# Recognition of an HxlR Family Regulator by a Helical Minibinder

A surface that mixes charged and nonpolar groups poses a chemical problem: a partner must cover the nonpolar patches while compensating any charges it removes from water. The site on this DNA-binding HxlR family transcriptional regulator from Crossiella was such a surface, spread across helices, strands and loops.

Target sequence: MDQITPYCPQFQDAMEVLGRRWTGAIVRAMLAGRTRFSELTETIPDLTDRLLSIRLKELESEGIVTRHVEPTRPVRIEYRLTDKGRELADVVILLGDWAHRHAPPEVQAQYAAMKAAQAASEAAARSAESATAAPVNQT

Starting binder, 93 residues: SERKREIRALARDTFMNALDEAEEYDKDSEEDREKARELFSDVIEYVFSQGGLDDEELKEKIREAMFNFKLTGDDEYFFLVEKYKDVLVGMVN

This is the structural model for those sequences.
Amino acid sequence: MDQITPYCPQFQDAMEVLGRRWTGAIVRAMLAGRTRFSELTETIPDLTDRLLSIRLKELESEGIVTRHVEPTRPVRIEYRLTDKGRELADVVILLGDWAHRHAPPEVQAQYAAMKAAQAASEAAARSAESATAAPVNQT
Amino acid sequence: SERKREIRALARDTFMNALDEAEEYDKDSEEDREKARELFSDVIEYVFSQGGLDDEELKEKIREAMFNFKLTGDDEYFFLVEKYKDVLVGMVN
Repeated sequence: MDQITPYCPQFQDAMEVLGRRWTGAIVRAMLAGRTRFSELTETIPDLTDRLLSIRLKELESEGIVTRHVEPTRPVRIEYRLTDKGRELADVVILLGDWAHRHAPPEVQAQYAAMKAAQAASEAAARSAESATAAPVNQT
Repeated sequence: SERKREIRALARDTFMNALDEAEEYDKDSEEDREKARELFSDVIEYVFSQGGLDDEELKEKIREAMFNFKLTGDDEYFFLVEKYKDVLVGMVN
């Protein structure tokens, strides 16, 4: 990238949306597969239900998020990233990588431990799924 | 505690979906106000049923808070919905 103009109105507009409190965390949680209101609030500490409601409407108006209605009783709503929203994945990942590289050492160690615990949990779930599916499928 | 977690997630999703749907209703229309009352009553009865709860006073407090939030947009009523949701979850065995 050898050319950066000194000011870009479109870049500023994007930052005015993505820079609102919790917006980046919400998009990141949705990239990780969270789709329900309760999942988003459970994932993001200190995010209030009211603020999440406001942010989801903002993201919907920007074409980043869309609502999908599932035919359940009562009807469930899932919030999903649009194609436009999914294009933010690289931005979110690179920003997270930058933040971690510049975090204090103890924060970096906490993150590494959390990633290791998540990997262990996913490995255990994968083993449990295989064992559960095998007995059911063979009867 | 697992059951409480499940009911908390259910109440959160269900009440928030109802408040979001009610935003489409015209607060100045008597017909739409009745639609909102019915919607809020239906979702409250559902959540209480799923939690094995039957507390008419608490149901009415939630109903009133949701309706007043719809009418005014005042966040104090949204906070009351959240508060009463915590109370109902605390009652789940």

All structures and binding effects described here came from computation rather than experiment. Each candidate carried one replacement in the binder and was compared with the baseline, the best design up to that point.

## Asparagine 17 to tyrosine

Asn17, in the binder's first helix, rested against the target's Ile77. With tyrosine in its place, the candidate ranked higher and became the baseline. Tyr17 kept that contact and reached target Val75, while binder Met16 gained a contact and Arg12 lost some packing. The ring probably covered this nonpolar patch better than the small amide had.

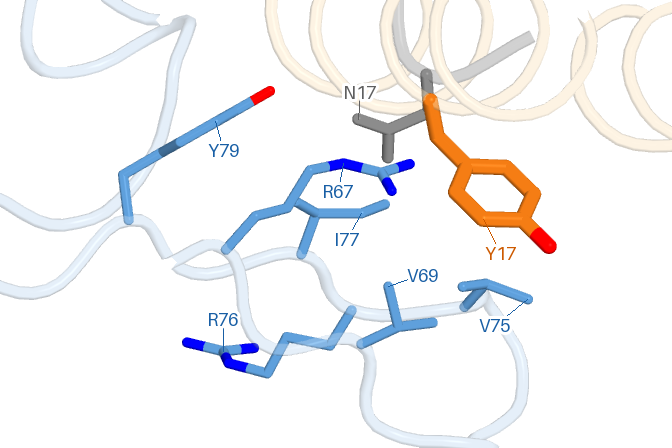
Asparagine 17 (gray) to tyrosine (orange), with target residues in blue, including Val69, Val75 and Ile77. Dashes in these pictures mark polar contacts in a single prediction; only those that persist from model to model count as bonds in the text.

## Arginine 12 to aspartate

In the same helix, Arg12 touched target Ser38 and formed a salt bridge with Asp49. Predicted binding was reduced when aspartate replaced it. Asp12 still met Ser38, but its negative charge lay close to Asp49, suggesting that attraction had given way to repulsion.

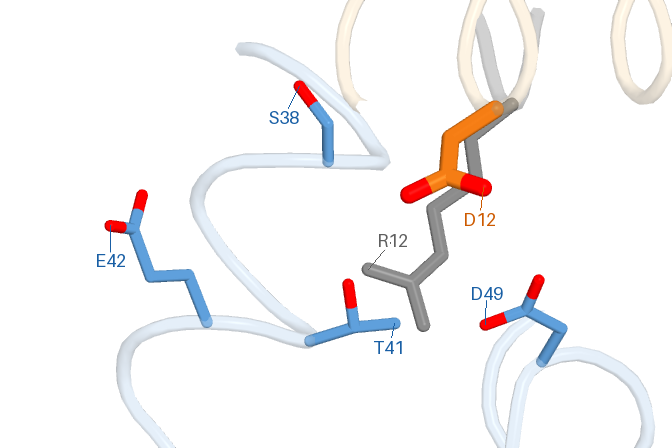
Arginine 12 to aspartate, with target Ser38, Thr41, Glu42 and Asp49.

## Arginine 12 to proline

Proline was next substituted for the same arginine, beside target Ser38 and Asp49. This candidate ranked lower. Pro12 only grazed target Phe37 and Ser38, and the salt bridge was gone. Because proline lacks a backbone amide hydrogen, it may also have disturbed the helix.

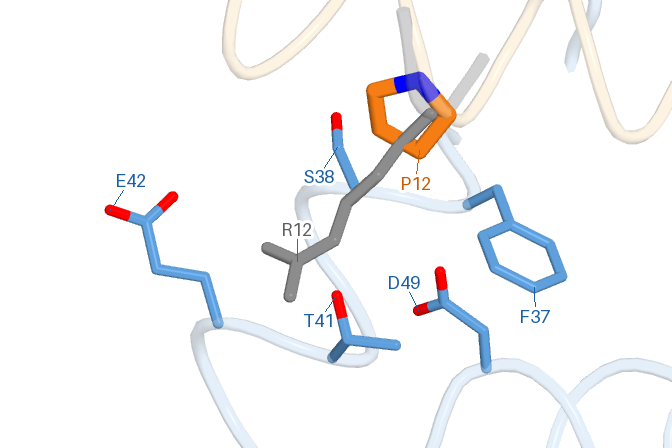
Arginine 12 to proline, with target residues including Phe37, Ser38 and Asp49.

## Lysine 85 to isoleucine

Lys85, in the binder's fourth helix, also paired with target Asp49. Its replacement by isoleucine left predicted binding essentially unchanged, and the baseline was kept. Ile85 made no lasting contact with the target, and several contacts shifted along the first helix. The lysine's salt bridge apparently contributed little overall.

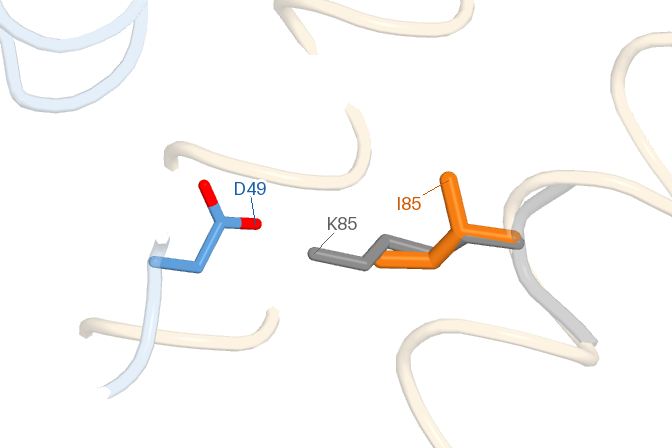
Lysine 85 to isoleucine, with target Asp49.

## Arginine 5 to valine

Near the start of the first helix, Arg5 formed a salt bridge with target Glu42. Computed binding went down with valine there. Val5 found no steady partner, and binder Asp75 lost its packing against target Arg50. The missing charge pair or valine's modest tendency to form helices could have been responsible.

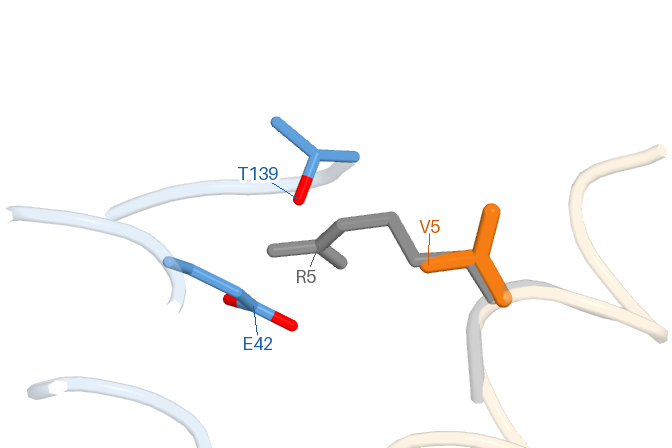
Arginine 5 to valine, with target Glu42 and Thr139.

## Glutamate 23 to glutamine

Farther along that helix, Glu23 paired with target Lys57. The glutamine candidate ranked lower than the baseline. Gln23 scarcely brushed the lysine. Since the replacement preserved size while removing charge, the electrostatic attraction seemed to be what mattered.

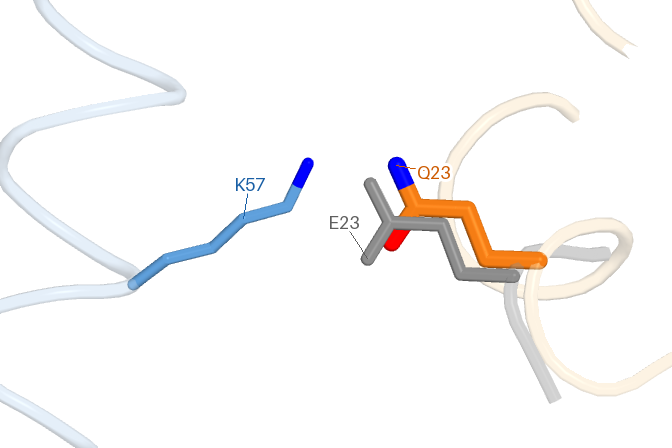
Glutamate 23 to glutamine, with target Lys57.

## Aspartate 20 to alanine

Asp20, in the first helix, made a salt bridge with target Lys57 and a hydrogen bond with Tyr79. When it was shortened to alanine, predicted binding was greatly improved, and this candidate became the baseline.

Ala20 only lightly touched target Arg67 and Tyr79. Binder Arg12 regained packing against target Phe37 and Asp49, while binder Lys85 lost its salt bridge. The aspartate's polar interactions may not have repaid the cost of stripping water from its carboxylate, and alanine also favors a helical backbone.

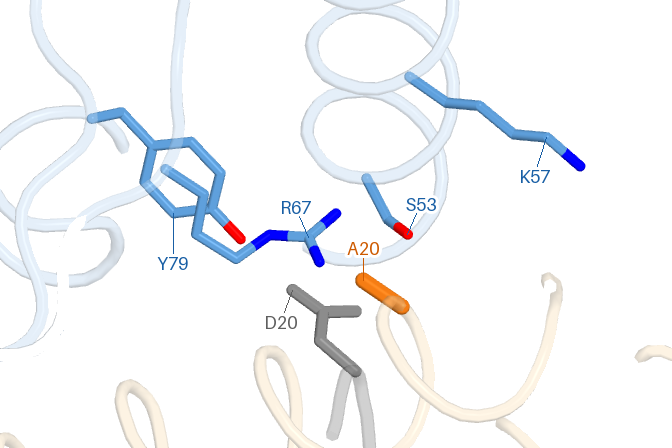
Aspartate 20 to alanine, with target Ser53, Lys57, Arg67 and Tyr79.

## Methionine 16 to tryptophan

One helical turn away, Met16 lay against target Phe37. Computed binding went down sharply on replacement with tryptophan. No reliable bound arrangement emerged, so new contacts could not be assigned. The large, rigid indole may have exceeded the available space.

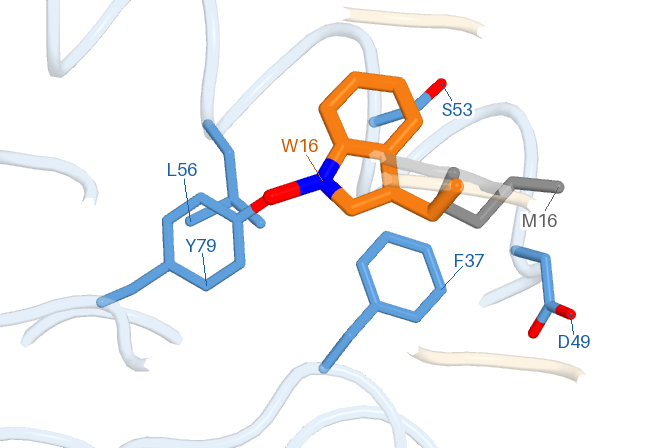
Methionine 16 to tryptophan, with target residues including Phe37, Leu56 and Tyr79.

## Phenylalanine 78 to tyrosine

From the fourth helix, Phe78 pressed against target Asp49 and Arg50. Tyrosine added just a hydroxyl group, and the candidate ranked far lower. Tyr78 made hydrogen bonds to the backbone of both residues but retained packing only against Arg50. Those bonds perhaps failed to compensate for burying a polar group and altering the fit of the ring.

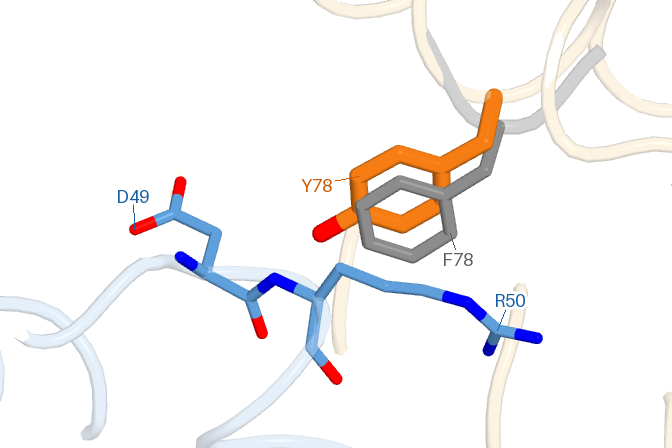
Phenylalanine 78 to tyrosine, with target Asp49 and Arg50.

## Glutamate 21 to aspartate

Glu21 extended from the first helix to form a salt bridge with target Arg67. With aspartate, one methylene shorter, predicted binding was greatly reduced. Asp21 kept the bridge, and binder Lys85 recovered its own, so the contacts did not explain the loss. Glutamate's longer reach or stronger helix preference may have mattered.

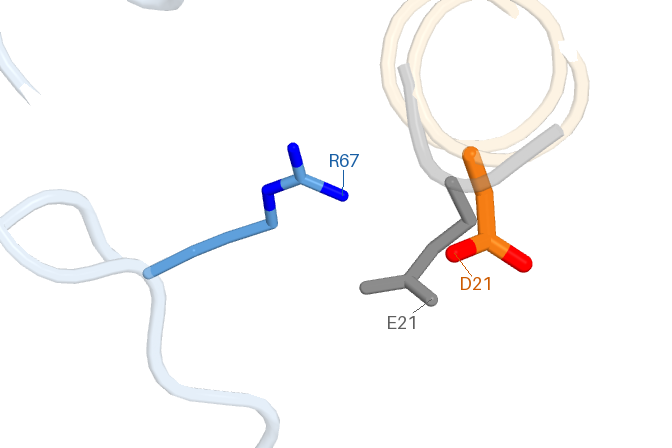
Glutamate 21 to aspartate, with target Arg67.

## Methionine 16 to phenylalanine

Met16, the neighbor of target Phe37, was exchanged for phenylalanine. The candidate ranked about level with the baseline, and methionine was retained. Phe16 touched both Phe37 and Asp49 of the target, while binder Asp13 gained a salt bridge with target Arg36. A nonpolar ring of this size appeared to serve about as well as the flexible chain.

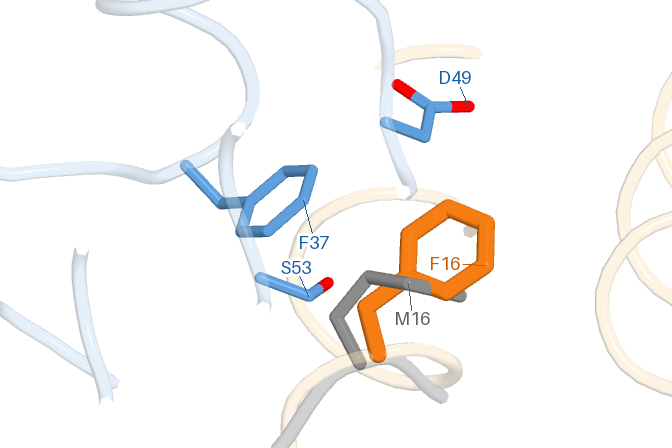
Methionine 16 to phenylalanine, with target Phe37, Asp49 and Ser53.

## Arginine 12 to asparagine

In this baseline, Arg12 lay against target Phe37, Ser38 and Asp49, forming a salt bridge with the last. Predicted binding was about unchanged with asparagine, which was not carried forward. Asn12 kept only the Phe37 contact, but binder Lys85 resumed pairing with Asp49. That may have compensated, and a positive charge at position 12 seemed dispensable here.

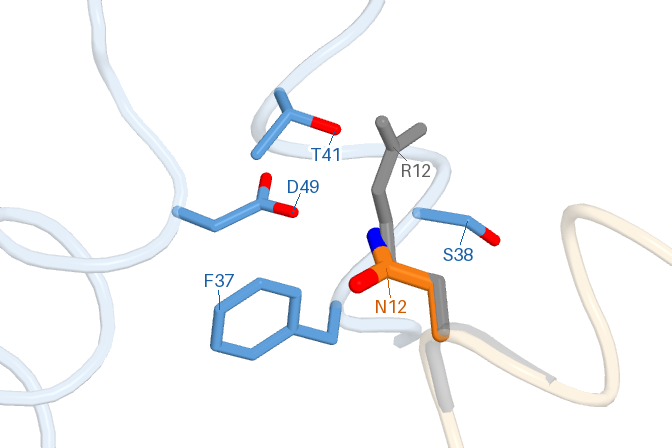
Arginine 12 to asparagine, with target Phe37, Ser38, Thr41 and Asp49.

## Glutamate 21 to tyrosine

Tyrosine took the place of Glu21, the charged partner of target Arg67. The resulting candidate ranked far lower and could not be placed on the target with confidence. Together with the aspartate result, this suggested that the position depended on both the charge and the shape of glutamate.

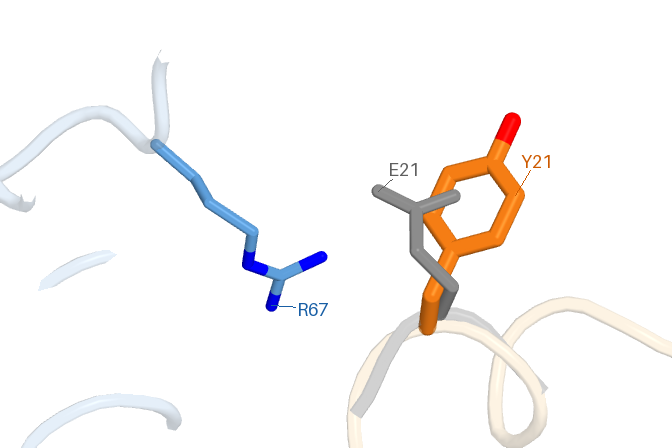
Glutamate 21 to tyrosine, overlaid on the earlier design's pose, with target Arg67.

## Methionine 16 to lysine

Met16, still in contact with target Phe37, was replaced by lysine, another long, unbranched residue. Computed binding went down steeply, and the geometry of the complex became uncertain. A charged amine was probably costly in a space that had accepted nonpolar methionine and phenylalanine.

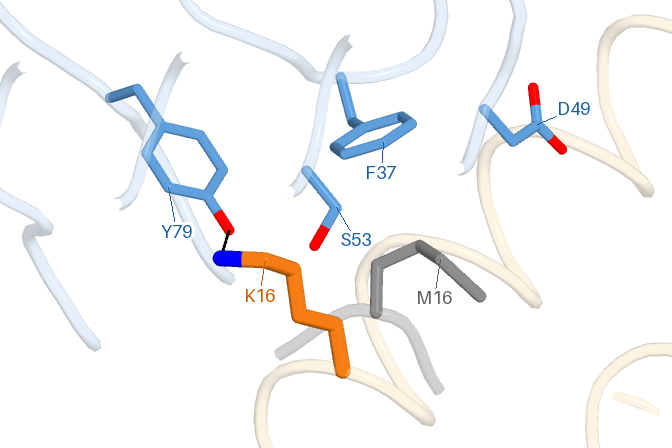
Methionine 16 to lysine, with target Phe37, Asp49, Ser53 and Tyr79.

## Leucine 10 to alanine

Leu10, in the first helix, made only glancing contact with Pro74 and Val75 in a target loop. Trimming it to alanine greatly reduced predicted binding. Ala10 had no persistent target contact, though losing so light a touch hardly accounted for the effect. Leucine may also have supported the binder's own helical packing.

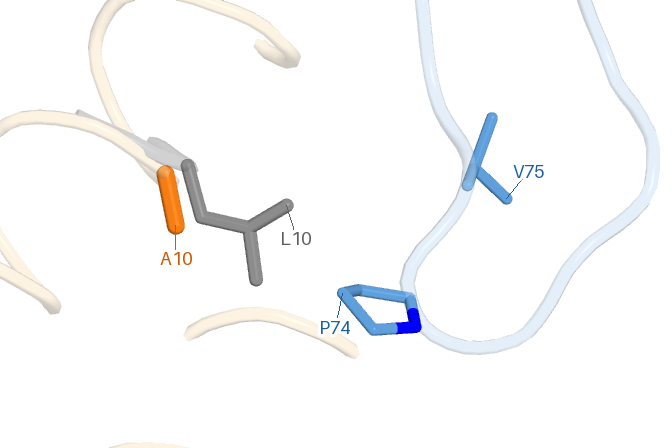
Leucine 10 to alanine, with target Pro74 and Val75.

## Tyrosine 17 to lysine

Tyr17 now lay across Arg67, Val69 and Ile77 on the target's strands. The candidate bearing lysine ranked far lower, and its complex was too uncertain for contacts to be read. Lysine presumably lacked the breadth to cover this patch and may have been repelled by Arg67.

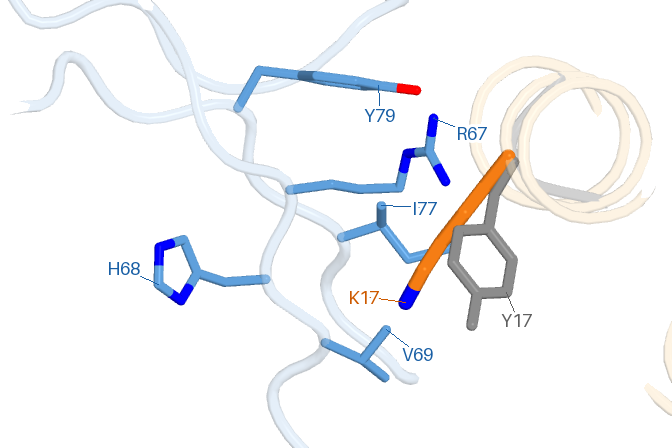
Tyrosine 17 to lysine, overlaid on the earlier design's pose, with target residues including Arg67, Val69 and Ile77.

## Arginine 12 to lysine

Lysine replaced Arg12, which touched target Phe37 and Ser38 and paired with Asp49. Computed binding went up, making this candidate the baseline. Lys12 preserved those interactions and added a hydrogen bond to target Thr41. Its compact ammonium group may have fitted between these polar partners better than arginine's broad guanidinium.

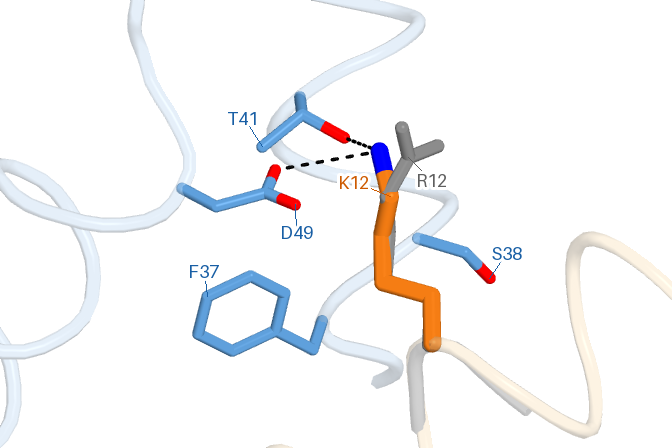
Arginine 12 to lysine, with target Phe37, Ser38, Thr41 and Asp49.

## The final design and the preferences of the site

The best design combined asparagine 17 to tyrosine, aspartate 20 to alanine and arginine 12 to lysine. It ranked far higher than the start, and its interface was predicted with confidence.

Final binder: SERKREIRALAKDTFMYALAEAEEYDKDSEEDREKARELFSDVIEYVFSQGGLDDEELKEKIREAMFNFKLTGDDEYFFLVEKYKDVLVGMVN

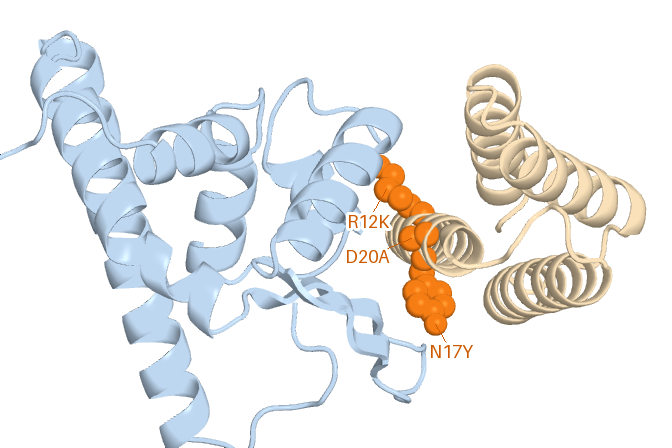
The final complex, with the target pale blue, the binder pale orange and the side chains that differ from the start as orange spheres.

The binder's first helix carried most of the modelled interface. There the predictions favored tyrosine at position 17 over the target's strands, a moderately sized nonpolar residue at 16 against target Phe37, leucine at 10 beside target Pro74, and small, neutral alanine at 20. On the fourth helix, they preferred phenylalanine at 78 against target Asp49 and Arg50. Other binder contacts went untested, including hydrogen bonds from Asp13 to target Ser38 and from Tyr46 to the backbone of target Val75, and the salt bridge from Asp75 to target Arg50.

Among charges, the predictions favored glutamates at 21 and 23 opposite target Arg67 and Lys57, arginine at 5, and lysine at 12 near target Thr41 and Asp49. The charge at 85 mattered little. They disfavored aspartate or proline at 12, lysine at 16 or 17, tryptophan at 16, aspartate or tyrosine at 21, and an added hydroxyl at 78. Overall, they favored well-fitted nonpolar contacts and selected charge pairs over the mere addition of hydrogen bonds or salt bridges.